Mutating a minibinder against an Elusimicrobia HD domain protein

The target was the HD domain-containing protein from Elusimicrobia bacterium RIFOXYA2_FULL_53_38.

Target sequence: MKTSKNSRFEKAADWYELLVCADKPSIDLERLSGGGKLSTHPELSALIGCQQDPVWHPEGDAWAHTLLCLDSFAAERVGDEREDYIVGLAVLCHDMGKPATTRPHEGRITSRGHEGAGEVPARAFLSRTGVLPEIMESVIPLVLCHMRPEQLYNAKSSDSAVSRLARAVGGRLDRLVRVCRADKGGRGLSGQPVFPAGEWILEKHRQLNTDLKK

Starting binder: MFEEAAEYLEKLYKDDEGAIEYIRKQMEKAPESDEAKLNALEVIQAIAQEAYNEKADRVEENGDEKAKREVKVLEKILKDLKSAEKLLEKRSQ

Backbone model:
């Protein structure tokens, strides 16, 4: 029985409209959480109060971070509805592993492995909302791998490592970089930092695609 | 050496169950293929690099002697992992 306007965001079509169309997704989602209605999505409600390191995340808890990431994503939509939907879902889901992995460690707050721990809650959320399996299978690799571009860049990894990452995301490093850029935009730091790992990954992707087309 | 790096990182992060589970999941997959081994090695490198940066910052901040020893171990681990990665990449070509 659907008995109230607060049943919004129970179906994939509601999420599609938010992620593809809303100028500032955080507005709608703040209303949902502020009304105490996020409980139908335990994977999202678990982000509320999920503490982050205050030096690296002055924006607050993981929910606040996710909302800022979604607004950053929306500002950089590419206008292809399928692409924006897939990337937007990945941004929405990317930190769902933080509630299970966030802990204090030697005076810091860490969430190591949250990208891998995020698969189960992300699949549960996507399945419950009725997201089509082919969309879900495009989203999940982006969640799993969203820490990888910066990790490879910082390690000065080989072309082979980039090729393996490309295969892990179905050849779609462009989608992965968009997720990572939105993640960077969701940190409450003044000024938008340059994302050199994203530029580095995209250049490698172009080079690999040029070589493969022969 | 790859397994030794993973063991050291598990001890370093003994109070971080998420980190331990992440490391163990990668090590469990590594025997499945050369590609799985390379992926696991790269994850271990990323964790080691993060640990090195955190300990190096602590040394710079207050000269922490425990962190100085840990930085030296992590430097060796990172060097060994890079060498192992290059060797494994050549075998898998």
């Amino acid at each position: 029985m659907k008995t109230s306007k607060n049943s919004r965001f129970e179906k994939a079509a509601d999420w599609y409209e938010l992620l593809v169309c809303a100028d500032k997704p955080s507005i709608d989602l703040e209303r949902l959480s502020g009304g105490g209605k996020l409980s139908t999505h335990p994977e999202l409600s678990a982000l509320i109060g999920c503490q982050q390191d205050p030096v690296w995340h002055p924006e607050g808890d993981a929910w606040a971070h996710t909302l800022l990431c979604l607004d950053s994503f929306a500002a950089e939509r590419v206008g292809d509805e399928r692409e924006d939907y897939i990337v937007g879902l990945a941004v929405l889901c990317h930190d769902m592993g933080k509630p299970a992995t966030t802990r204090p460690h030697e005076g810091r707050i860490t969430s190591r492995g949250h990208e891998g721990a995020g698969e189960v809650p992300a699949r549960a959320f996507l399945s419950r909302t009725g997201v089509l399996p082919e969309i879900m299978e495009s989203v999940i690799p982006l969640v799993l791998c969203h820490m990888r571009p910066e990790q490879l860049y910082n390690a000065k990894s080989s072309d082979s490592a980039v090729s393996r990452l490309a295969r892990a995301v179905g050849g779609r490093l462009d989608r992965l970089v968009r997720v990572c850029r939105a993640d960077k935009g969701g940190r409450g730091l003044s000024g938008q930092p340059v994302f050199p790992a994203g530029e580095w990954i995209l250049e490698k992707h172009r080079q690999l695609n040029t070589d493969l087309k022969k | 050496m790859f397994e030794e790096a993973a063991e050291y990182l598990e001890k370093l992060y003994k109070d971080d169950e998420g980190a331990i589970e992440y490391i163990r999941k990668q090590m469990e997959k590594a025997p499945e293929s050369d590609e799985a081994k390379l992926n696991a090695l790269e994850v271990i490198q990323a964790i080691a690099q993060e640990a090195y940066n955190e300990k190096a910052d602590r040394v710079e901040e207050n000269g922490d002697e425990k962190a100085k020893r840990e930085v030296k171990v992590l430097e060796k681990i990172l060097k060994d992992l890079k060498s192992a990665e290059k060797l494994l990449e050549k075998r898998s070509q």

Nothing was measured experimentally, so all structures and binding effects here are computational predictions.

The first mutant combined Y13W and Y22H, and its predicted affinity came out higher. The starting binder had no reliable docked position, but now its loop residue Trp13 lay against the target's His105 and Arg112, and His22 in helix 2 rested on the target's Gly113. A broad indole suits flat histidine and arginine side chains, and a smaller ring may fit better against glycine, though neither mutation was tested alone. This became the current lead.

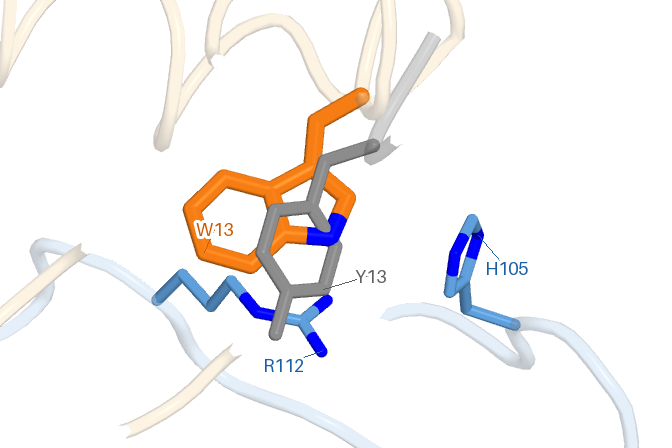
Y13W beside the target's His105 and Arg112, with the old side chain in gray, the new one in orange and target residues in blue. These views use one predicted model apiece and draw its polar contacts as dashes; the text counts only contacts that most of the models share.

For W13Y with D64S, the calculations indicated little effect on complex formation, and the current lead stayed. Tyr13 kept Trp13's contact with the target's Arg112 but not with His105, and loop position 64 made no lasting contact as Asp or Ser. The binder also lost polar links to Arg103, Arg164 and Glu106. Tryptophan therefore looked dispensable, hinting that His22 mattered more in the earlier gain.

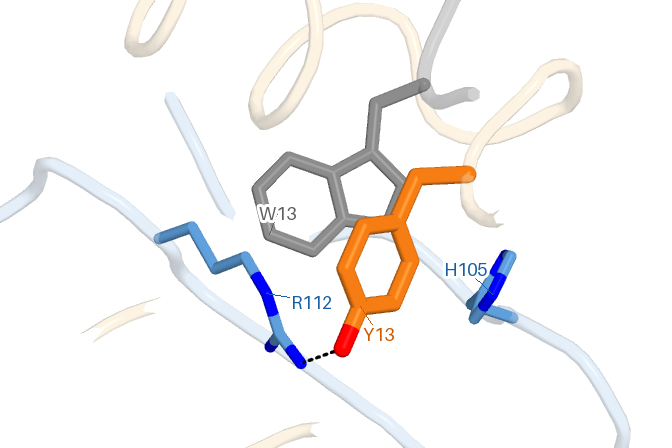
W13Y with the target's His105 and Arg112.

With N53K, the mutant was expected to match the current lead as a binder, and it was not kept. Neither Asn nor Lys at this helix 3 position engaged the target consistently, which probably explains why the extra charge made no difference.

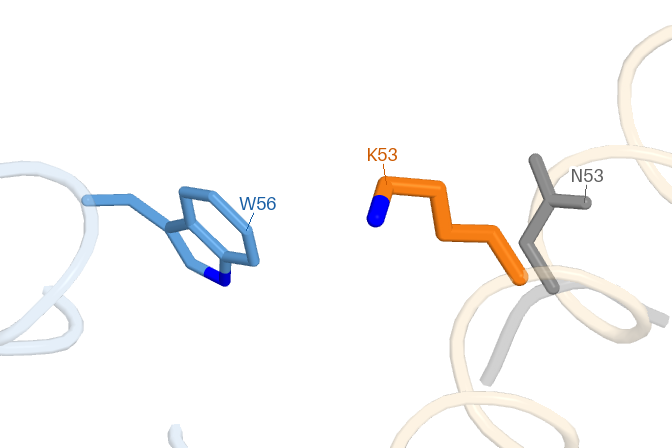
N53K near the target's Trp56.

Introduced into helix 3, N39H was a major predicted setback and was dropped. The binder's Asn39 had leaned on the target's Arg164 and hydrogen-bonded to it, whereas the mutant could not be placed with confidence. A bulkier, stiffer imidazole may have been unable to stand in for the small amide.

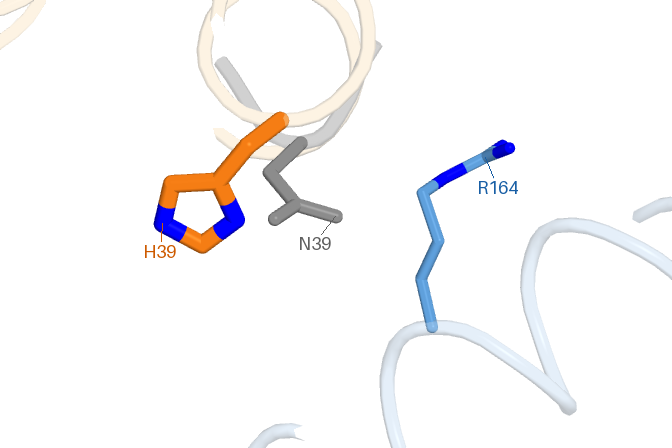
N39H beside the target's Arg164.

The L12Q variant showed poorer predicted binding and was also discarded. Leu12 in helix 1 had no persistent target contact, yet with Gln the docking became uncertain. Contacts did not explain this, though a polar replacement may have disturbed the binder's own hydrophobic packing.

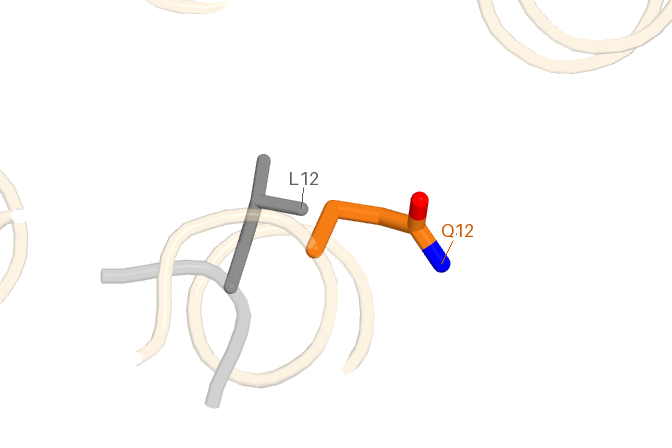
L12Q, with no target residue close enough to draw.

Predicted affinity after E42D and K90R was much higher, making this the current lead. Asp42 in helix 3 did what Glu had done, forming salt bridges with the target's Arg148 and Arg164 and touching Ala161. Position 90 in helix 4 had no stable contact either way. The binder shifted, so that its Asp15 met His105, Asp16 settled against Arg112 and Asn39 hydrogen-bonded to Arg148, while the Trp13–His105, Asp16–Arg103 and Glu35–Arg164 contacts disappeared. The shorter acid may have seated the helix better, but its effect could not be separated from that of K90R.

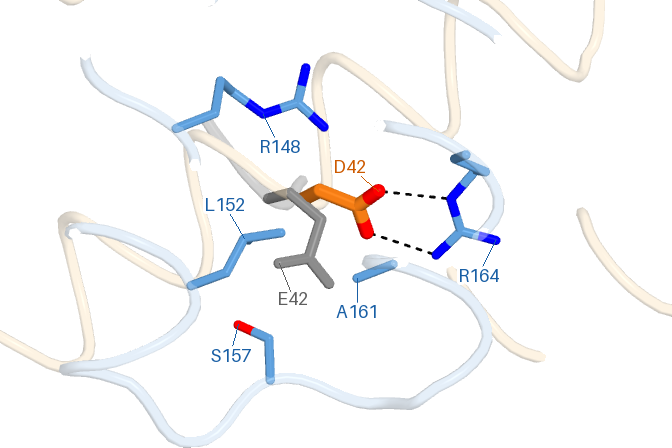
E42D among the target's Arg148, Leu152, Ser157, Ala161 and Arg164.

The calculations rated D16P about neutral for complex formation, so it was not adopted. The loop's Asp16 had packed and formed a salt bridge with the target's Arg112, while Pro16 made no lasting contact. The binder moved, and its Asp15 and Ala19 lost their contacts too. Apparently this loop's grip could be given up at little net cost.

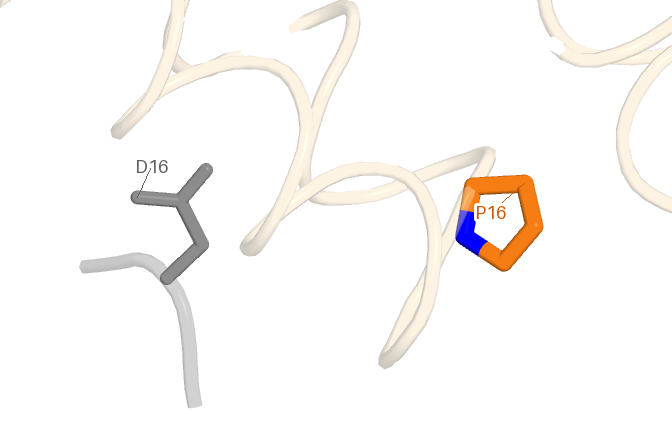
D16P with the old binder overlaid on the new pose and no target residue near enough to draw.

Against a mutant carrying D42E and A46G, the current lead was predicted to be by far the better binder, and it stayed. In helix 3, Asp42 had bridged the target's Arg148 and Arg164, and Ala46 had sat against Gln151. The mutant had no dependable binding position. Since Glu42 had docked in earlier designs, reversing the earlier mutation seemed only part of the story. Gly46 removed a packing methyl group and may also have loosened the helix.

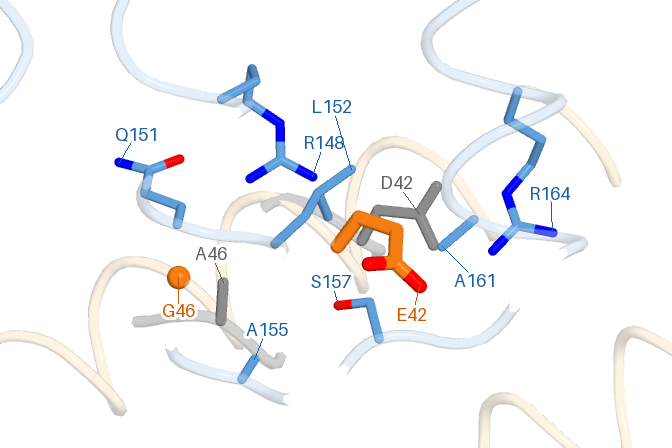
D42E and A46G with target residues including Arg148, Gln151 and Arg164.

Together, D15S and D42G were a severe setback for predicted binding and were rejected. The binder's Asp15 had touched the target's His105 from the loop, and Asp42 had held Arg148 and Arg164, but no convincing complex remained. Asp15's contact had already vanished harmlessly with D16P, so I suspected Gly42, which lacks the charge and is a poor helix former.

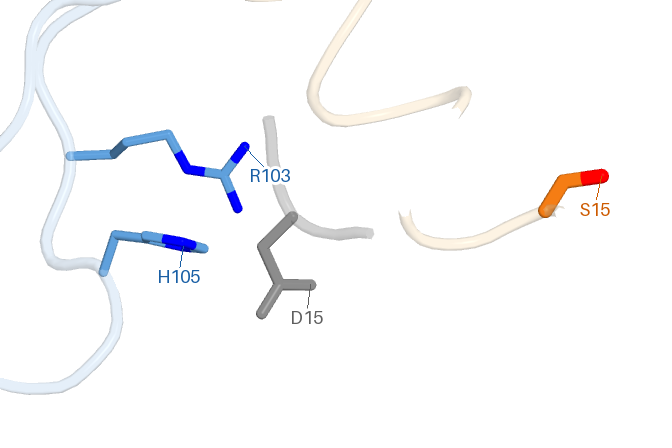
D15S overlaid on the earlier pose, near the target's Arg103 and His105.

The E35P and L38K variant showed much poorer modelled binding and was set aside. In helix 3, Glu35 had paired with the target's Arg167 and Leu38 had lain against Arg164, whereas the mutant failed to dock reliably. Either mutation could have been responsible, since proline removed an acid and can distort a helix, while lysine brought positive charge to an arginine-rich patch.

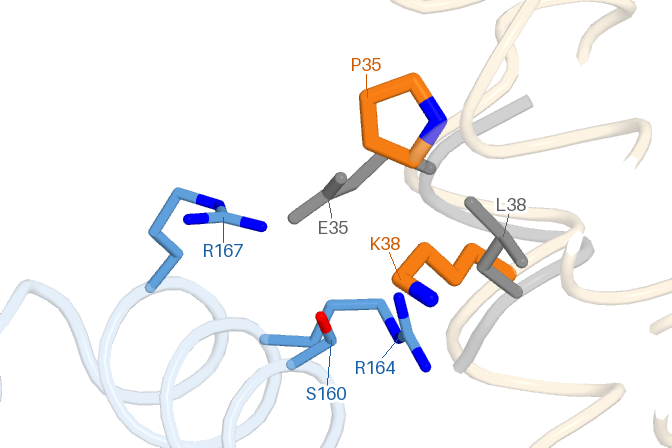
E35P and L38K overlaid on the earlier pose, with the target's Ser160, Arg164 and Arg167.

Computed affinity following E35D was lower, leaving the current lead in place. Asp35 preserved the salt bridge to the target's Arg167, but the binder shifted, losing its Asp15 contact with His105 and its Ala19 contact with Arg112. D16P had lost those same contacts without penalty, so they were an incomplete explanation. Glutamate's longer reach or greater helix preference may have mattered.

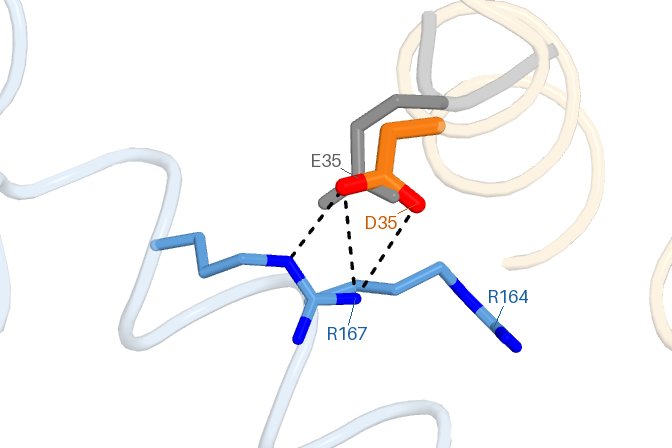
E35D beside the target's Arg164 and Arg167.

The calculations indicated that P31K favored complex formation, and this mutant became the current lead. Position 31 in helix 2 had no regular target contact as Pro or Lys. Elsewhere, the binder's Glu35 gained packing against Arg164 and Glu50 formed a salt bridge with Arg112, while the Asp15–His105 contact and Asn39–Arg148 hydrogen bond were lost. The benefit was presumably indirect, perhaps because removing proline let the backbone adjust.

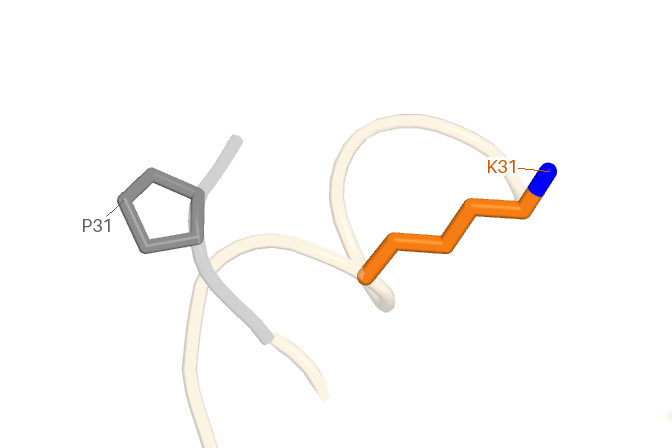
P31K with the old binder overlaid on the new pose and no target residue within drawing range.

With Q49F and E50D, both in helix 3, the mutant was expected merely to equal the current lead and was not retained. Gln49 had touched the target's Ala155, and the larger Phe reached Asn154 as well. The shorter Asp50 lost the salt bridge to Arg112, while the binder's Asn39 regained its hydrogen bond to Arg148. These changes may have cancelled out, or each may have mattered little.

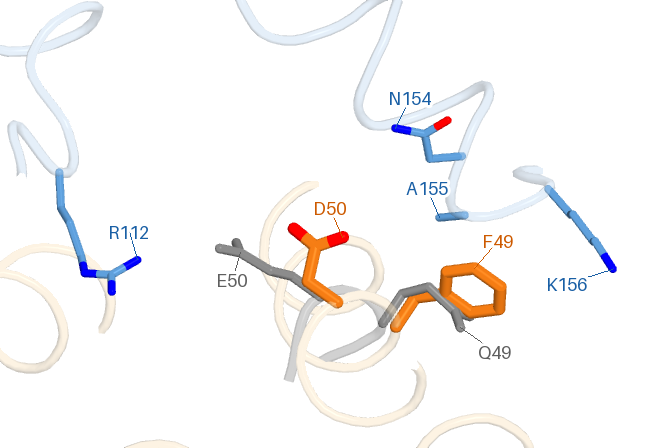
Q49F and E50D with the target's Arg112, Asn154, Ala155 and Lys156.

Introducing A19K and Q45H was a predicted setback, so neither went forward. Like Ala19 before it, Lys19 in helix 2 lay against the target's Arg112, but it placed a positive charge close by. Position 45 in helix 3 only grazed Ala155 and Ser157 as either residue, and the binder's Glu35 came off Arg164. Charge repulsion seemed the likeliest cause.

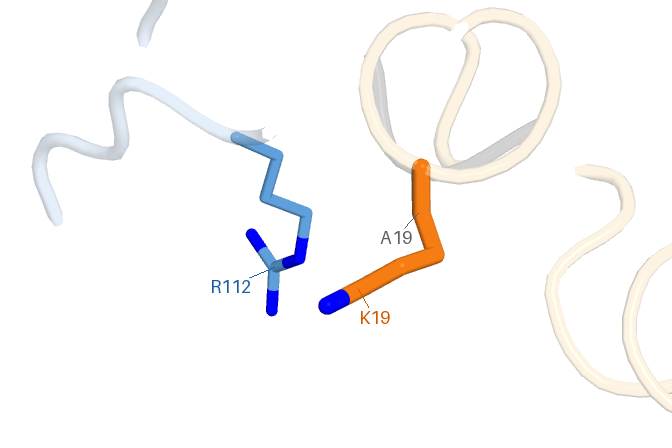
A19K beside the target's Arg112.

The L38W and A46Y variant showed far poorer predicted binding and was dropped. These helix 3 positions still touched the target's Arg164 and Gln151, respectively, but the binder lost packing from Glu35 to Arg164, Asp42 to Ala161 and Val43 to Arg148. One or both large rings probably propped the helix away from the surface.

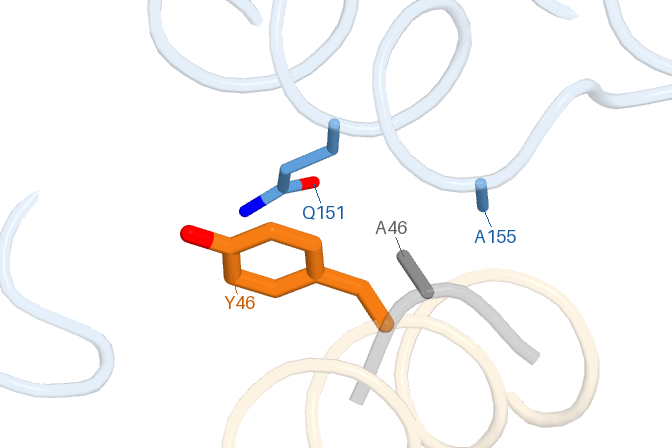
A46Y with the target's Gln151 and Ala155.

Predicted affinity after D16S and E17R fell sharply, and the current lead stood. Asp16 had touched the target's His105 and paired with Arg112, whereas Ser16 only brushed Arg103. In helix 2, Arg17 gave up Glu17's salt bridge to Arg103 and found no lasting partner. The binder's Glu54 also came near the like-charged Glu106. Because an earlier lead had tolerated losing Asp16, the charge reversal at 17 was the stronger suspect.

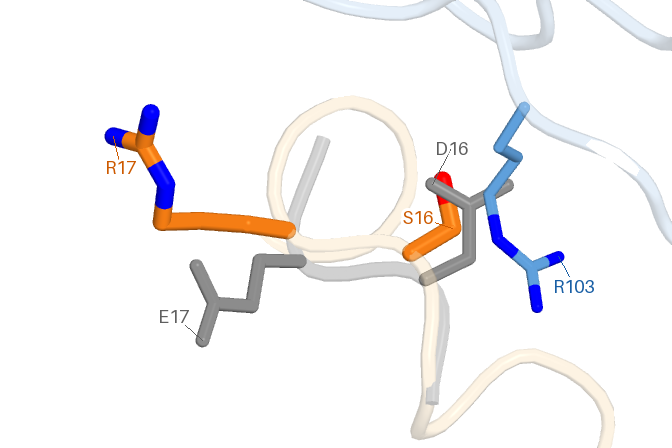
D16S and E17R near the target's Arg103, with the old binder overlaid on the new pose.

For A19N with L38M, the calculations indicated essentially unchanged complex formation, and neither was kept. Asn19 kept alanine's packing against the target's Arg112 and added a hydrogen bond, while Met38 replaced leucine against Arg164. The binder's Asp16–Arg112 salt bridge and Glu35–Arg164 packing were lost, possibly offsetting any gain. Both positions seemed to accept a neutral side chain of moderate size.

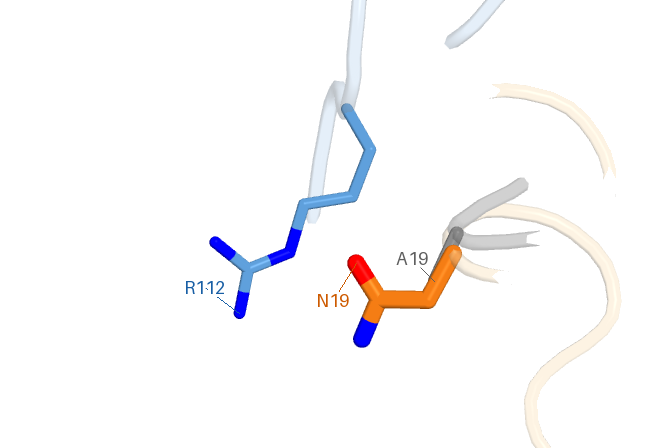
A19N beside the target's Arg112.

The best design overall carried Y13W, Y22H, P31K, E42D and K90R. It had a confidently modelled interface and was predicted to bind far better than the starting binder.

Final binder: MFEEAAEYLEKLWKDDEGAIEHIRKQMEKAKESDEAKLNALDVIQAIAQEAYNEKADRVEENGDEKAKREVKVLEKILKDLKSAEKLLERRSQ

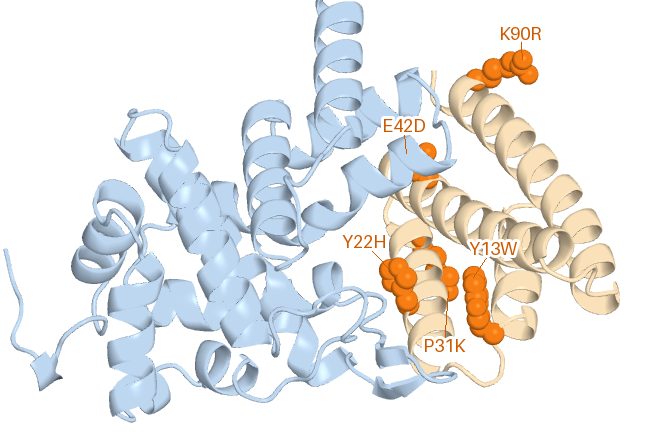
The final complex, with the target in pale blue, the binder in pale orange and the mutated side chains as orange spheres.

For this target, the predictions favored acids facing its arginines, with helix 3 carrying much of the interface. In the best design, the binder's Asp42 paired with Arg164, and position 35 reached Arg167, doing better as Glu than Asp. Glu85 and Glu89 in helix 4, which were never mutated, also paired with Arg164 and hydrogen-bonded to Ser158 and Ser160, respectively. At the other patch, Glu17 met Arg103, while Asp16 and Glu50 met Arg112, although those last two seemed more replaceable.

Around these charges, the predictions favored modestly sized side chains on the binder: Leu or Met at 38 and Asn at 39 against Arg164, Val43 against Arg148, Ala46 against Gln151, and Ala or Asn at 19 alongside His22 against Arg112. Away from the interface, they preferred Leu to Gln at 12 and Lys to Pro at 31. They disfavored His39 and, judging from paired mutations, positive charge at 17, 19 or 38, large aromatics at 38 and 46, and glycine or proline at the tested contact positions of helix 3.